Designing a minibinder against a bacterial methylated-DNA--protein-cysteine methyltransferase

The target is a bacterial methylated-DNA--protein-cysteine methyltransferase, an enzyme that repairs alkylated DNA.

Target sequence: MVTLLTDEIPSPIGGIILVTLSEGSEADAAPPLCAVEFDDCLDRLQRNLTARFGRYELLKVKNSGGHSDKMMAYLEGDVTAIDALPVDSGGTEFQQQVWNALRHIPAGQTWQYGEMAKKLGRPDAPRAVGAANGRNPLSIVVPCHRLIGSTGKLTGYAGGLKRKAWLLAHEGALAANS

Starting binder, 77 residues: SKYKKQMKRFLNFADYMYKESEDEIEEDIKFLEARFKFMIKHAKEKGLLTEKEIKKAKKRFKKIMKRFYKKLKKHNQ

Predicted starting complex, target first:
């Protein structure tokens, strides 16, 4: 049975649950985040944690690794505050390639699915990129909301299109703010 | 301040949602009201906005929501 550390913070877009590994991979490293999810998406969180860790328990630890403070700073306007947070996402090799590439999209910018597929050397696989993007276990920190469809219209987001639009507006990337 | 900028971005977002809302008008109103209430409470608790800035934000949000409620009323007819 694996013990994972959890904290929940309030936000303009609902409660945000952070899940942190209980130990870092190195003795002097902050323990990494392994899940970030909205508090109305608990089924998705449970499925992801069960699939990855099997039997687990959540131990409530306020601000474990300092991660909740960084998320709050992001929500308060420091939109780069989460860029350096340590993550351990799990997933397939391809999923990790997509999720790592997402973290290279700066706040305030968006990429299209085809553009991401091209940058990953898979220009024929934008649907596979979209599928990996939708399986992101670390909402916001791995910024899947910054990947948009070819028309510039918002499509697909596990936390809902209103949340995607809010996140983009918060980061200064939504076209209506220009 | 960074939070003043975020409040401005939220109010622009609220106006965007007003313009785009069609089939989920009541849900969109509830979403915006809850988020605005949170932001005002947070700003007061943490001293992130002045009283003048809070008053200005409330005034602008009230104008946006007045139009949103008119849209809801028309939709329900």

The site on the target takes in the Pro10–Ile13 loop, a stretch from Met72 to Asp78, and the helix from Lys162 to Glu171 with the loop after it. Two binder helices lie across it. All structures and effects here come from computation, not experiment. Each design makes replacements in the incumbent, the best binder so far.

We begin with F13A+E24F+F38L. The binder's Phe13 rests on the target's Ala165, Trp166 and Ala169, Glu24 pairs with target Lys162, and Phe38 covers target Pro10 to Pro12. Computed binding drops sharply, and no reliable pose emerges. Two smaller side chains and a lost charge could each contribute.

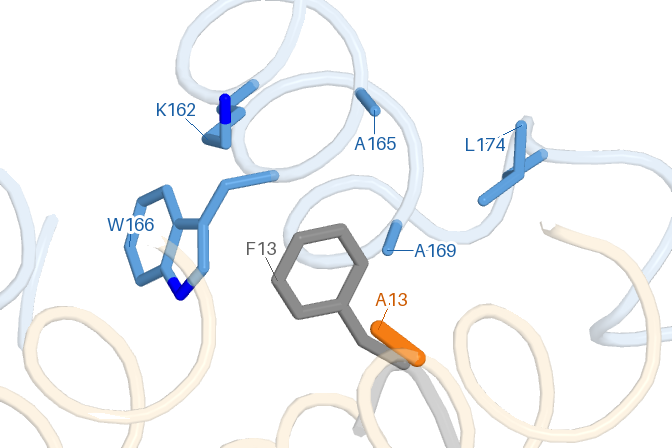
F13A laid onto the earlier pose, old side chain gray and new orange, with target residues including Trp166 and Ala169 in blue. These views use one predicted model apiece and draw its polar contacts as dashes; the text counts only contacts that most of the models share.

In K2L+Y16W+E20Q, Lys2 lies against the target's Gly77 and pairs with its Asp78, Tyr16 touches target Leu174, and Glu20 has no lasting partner. The modelled interface improves, and this becomes the incumbent. Leu2 keeps the packing without the salt bridge, while Trp16 reaches the target's Ala165, Leu174 and Asn177. The broader ring plausibly helps, though it is not tested alone.

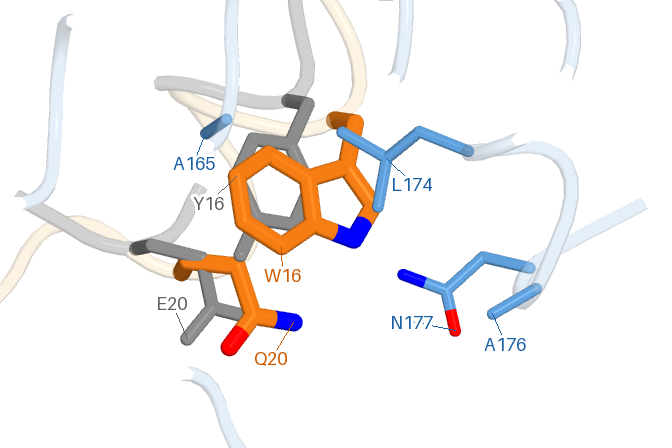
Y16W and E20Q near target Ala165, Leu174 and Asn177.

F13Y+D28Y+F38Y changes Phe13, now also touching target Leu174, the Asp28 that pairs with target Lys162, and Phe38 on the proline loop. The design is much less likely to bind, by the model, and has no dependable placement. Burying a hydroxyl at position 13 may be costly, as may losing the salt bridge.

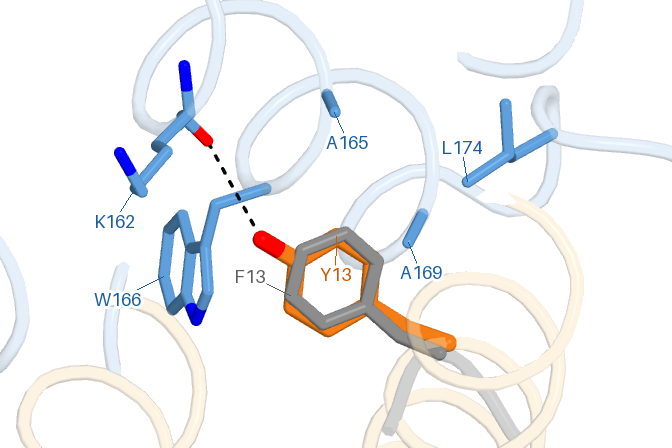
F13Y beside target Ala165, Trp166 and Ala169.

Q6N+R9G+H42Y alters three hydrogen bonders: Gln6 and Arg9 engage the target's His170, and His42 its Glu76. The modelled interface deteriorates severely, leaving the pose uncertain. Asparagine may fall short of His170, and glycine tends to loosen a helix.

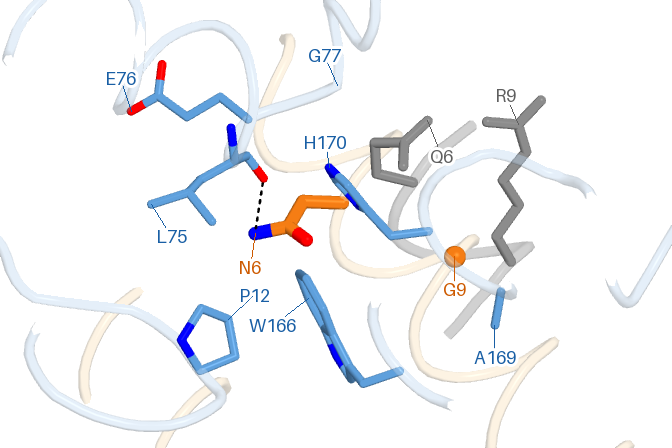
Q6N and R9G near target Gly77, Trp166 and His170.

Next is F13M+R35F+K46N. Phe13 sits on the target helix, Arg35 contacts target Pro12 and Ile13 close to Arg163, and Lys46 pairs with target Glu76. The combination is predicted to be highly damaging. With no trustworthy pose, I can only suspect flexible methionine at 13 or a rigid ring at 35.

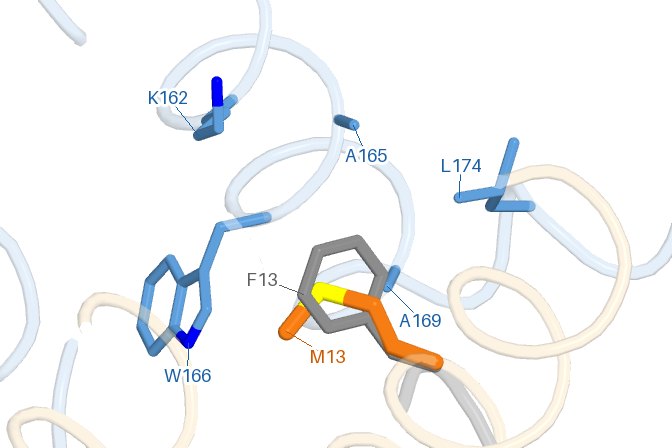
F13M laid onto the earlier pose by target Trp166 and Ala169.

Q6L+R9D+E27L replaces both hydrogen-bond partners of target His170, along with Glu27, which grazes target Lys162. Computed binding goes far down, and the binder finds no convincing position. Leucine cannot make glutamine's side-chain hydrogen bonds, which is one likely cost.

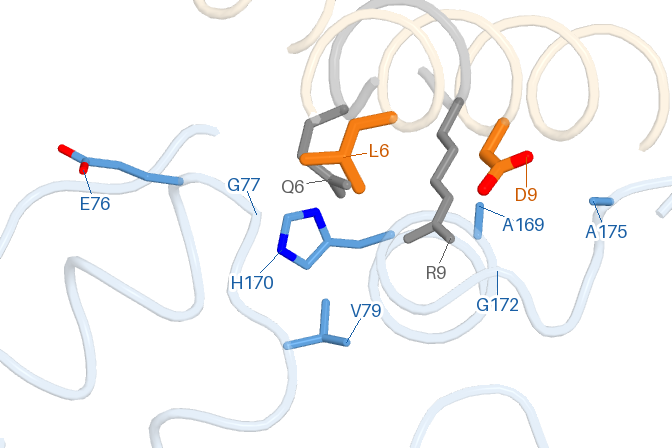
Q6L and R9D near target Gly77, His170 and Gly172.

E24A+E27D+L48F involves two acids near the target's Lys162, of which only Glu24 forms a salt bridge, and Leu48, which leans on target Glu76. Computed binding is essentially unchanged, so the incumbent stays. Ala24 loses contact, Asp27 still brushes the lysine, and Phe48 takes over the packing. The bridge seems dispensable, perhaps because Asp28 supplies another.

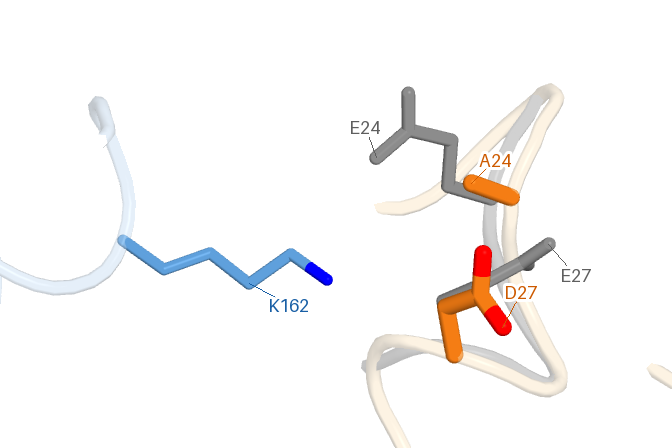
E24A and E27D beside target Lys162.

In S1G+D15E+R35S, only Arg35 has steady contacts, packing on the target's Pro12 and Ile13 and hydrogen bonding to the Pro12 backbone. This design is predicted to bind much more tightly and becomes the incumbent. Ser35 keeps that bond and adds one to target Trp166, while the binder's Phe31 gains target Ile13 and Arg163. Removing a bulky positive side chain near Arg163 probably eases repulsion and lets the helix settle, although the other replacements may contribute.

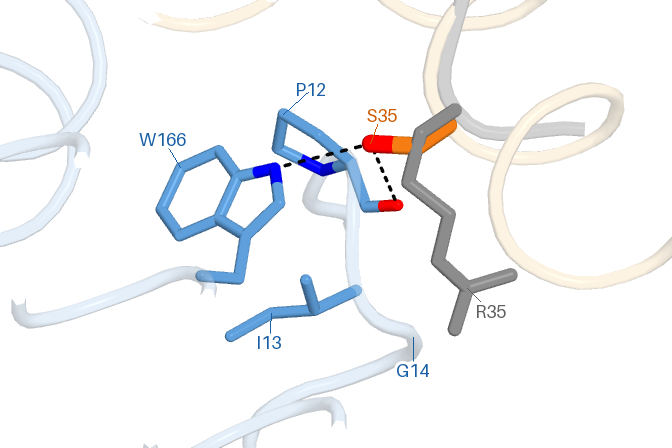
R35S by target Pro12, Ile13 and Trp166.

Q6H+F13V+E24Q revisits Gln6 at target His170, Phe13 on the target helix, and Glu24 at target Lys162. It is predicted to bind far more weakly. His6 still bonds to His170, though it trades that residue's backbone for target Leu75's, and Gln24 hydrogen bonds to the lysine. Val13 retains only Ala169, so an underfilled hydrophobic patch is my leading explanation.

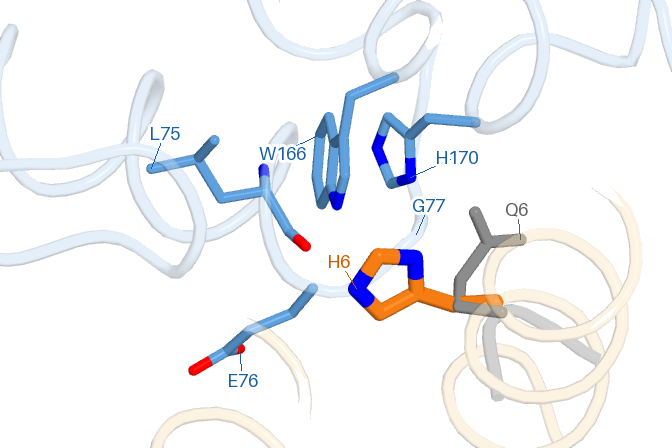
Q6H among target Leu75, Trp166 and His170.

With L2F+F31L+F38W, the residues replaced are Leu2 on target Gly77 and Asp78, Phe31 across target Ile13, Lys162, Arg163 and Trp166, and Phe38 on the proline loop. The modelled interface deteriorates. Phe2 keeps the same partners and Trp38 adds target Met72, but Leu31 hardly reaches the target and Ser35 loses its bond to Trp166. The ring at 31 probably matters more than extra bulk at 38.

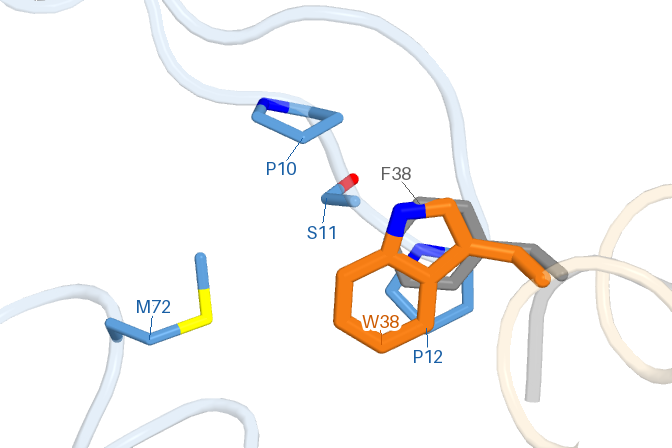
F38W against target Pro10, Pro12 and Met72.

F13L+Q20L+K46A changes Phe13 on the target helix, the unengaged Gln20, and Lys46, partner of target Glu76. These are predicted to be tolerated, without displacing the incumbent. Leu13 holds the target's Ala165, Trp166 and Ala169 but not Leu174, and the salt bridge goes. Leucine apparently covers enough of the patch.

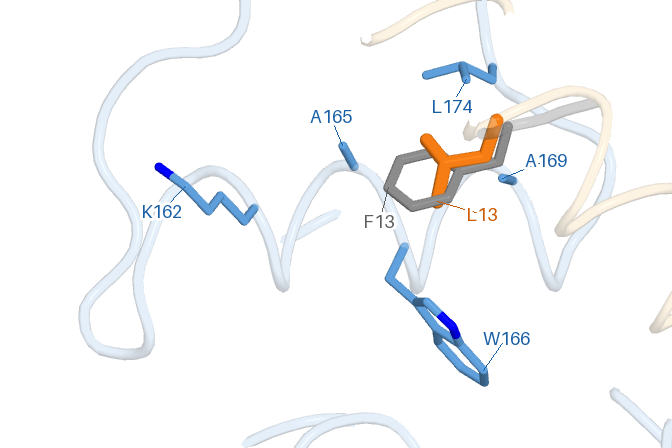
F13L against target Ala165, Trp166 and Ala169.

F13L+K19M+F38E joins that same replacement on the target helix to changes at Lys19, which has no steady partner, and Phe38, over target Pro10 to Pro12. Computed binding holds about level, and the incumbent remains. Leu13 packs as before, and Glu38 still lies on Ser11 and Pro12, suggesting that this position needs no ring.

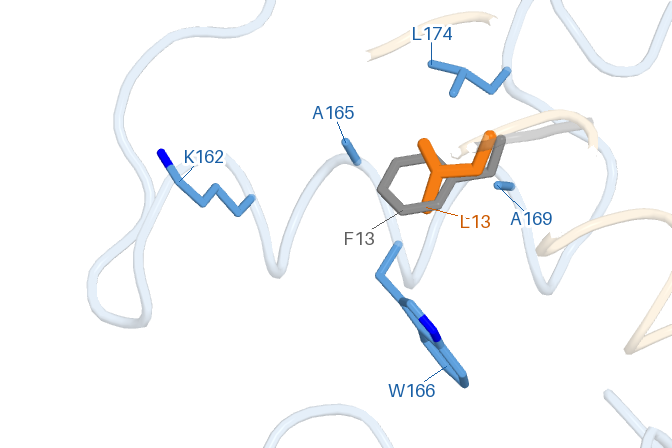
F13L near target Trp166, Ala169 and Leu174.

L2M+F13W+S35Y takes Leu2 from target Gly77 and Asp78, and Phe13 and Ser35 from either side of target Trp166. The design is far less likely to bind, by the model, with no settled pose. Two larger rings may simply crowd the interface.

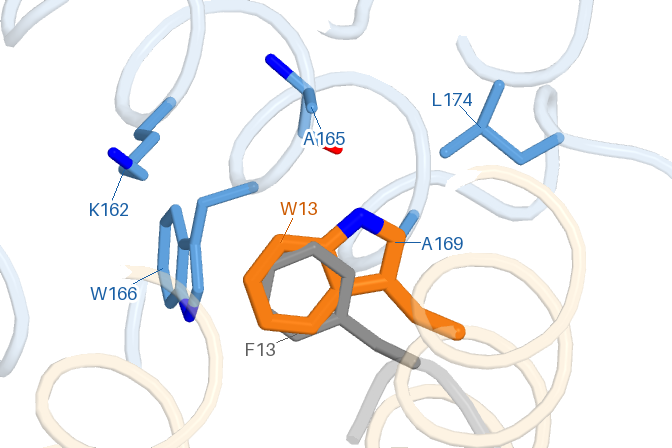
F13W beside target Ala165, Trp166 and Leu174.

F13V+F38Q+M39A alters Phe13 on the target helix, plus Phe38 and Met39, which both cover target Pro12. Computed binding falls steeply, and no credible complex forms. Hydrophobic cover presumably thins on both binder helices at once.

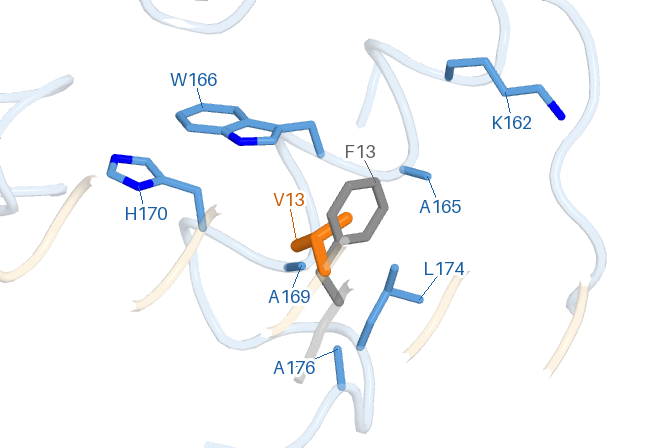
F13V near target Ala165, Trp166 and Ala169.

In R9A+F13L+Q20R, Arg9 bonds to the backbone of target His170, Phe13 covers the hydrophobic patch, and Gln20 is free. The design is about as likely to bind, by the model, and is not carried forward. Ala9 gives up its bond, while Arg20 and Trp16 find the target backbone at Ser178 and Ala175 respectively, possibly compensating.

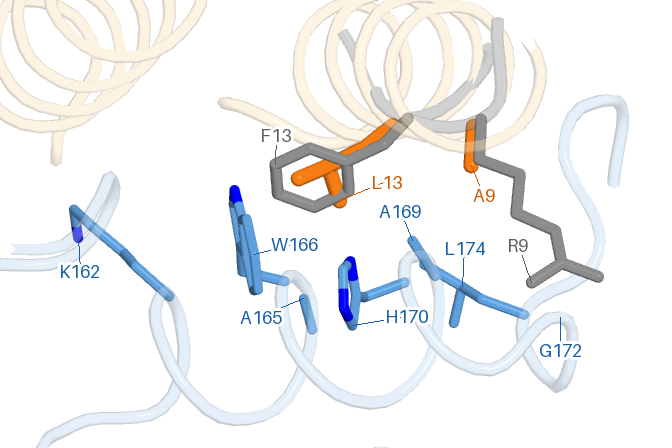
F13L and R9A near target Trp166, Ala169 and His170.

L2Q+D28G+F31E replaces Leu2 at target Gly77 and Asp78, Asp28 at target Lys162, and the broadly packed Phe31. The modelled interface deteriorates greatly. Gln2 bonds to the Gly77 backbone and Glu31 pairs with Lys162, but the bridges from positions 24 and 28 vanish, as does Ser35's bond to target Trp166. A new charge pair seems a poor exchange for the ring's packing, and glycine may weaken the helix.

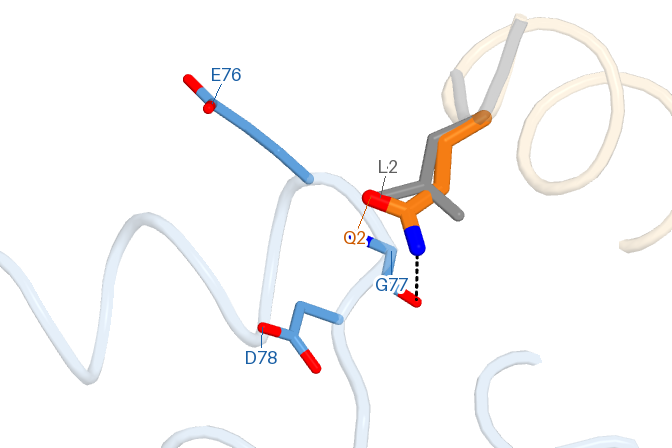
L2Q beside target Glu76, Gly77 and Asp78.

The best design overall carries K2L+Y16W+E20Q and S1G+D15E+R35S, and is predicted to bind much more tightly than the start.

Final sequence: GLYKKQMKRFLNFAEWMYKQSEDEIEEDIKFLEASFKFMIKHAKEKGLLTEKEIKKAKKRFKKIMKRFYKKLKKHNQ

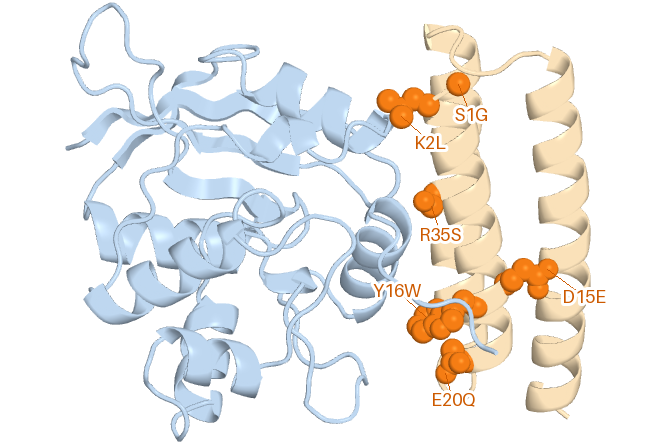
The final complex, target pale blue and binder pale orange, with side chains that differ from the start as orange spheres.

Since replacements always came in groups, preferences at single positions are inferences. The predictions favor a binder built around the target's Trp166, with phenylalanine or leucine at binder position 13, phenylalanine at 31, and a small hydrogen-bonding serine at 35. They also favor glutamine at 6 for target His170 and tryptophan at 16 against target Leu174. Asp28, Met39 and His42 are worth keeping, since each was changed only in designs that lost heavily.

Binder position 38 appears more forgiving, and the salt bridges from 24 and 46 and the hydrogen bond from 9 can each go at little predicted cost. The predictions argue against very short or oversized side chains at 13, giving up the ring at 31, and a bulky or positive residue at 35, close to the target's Arg163.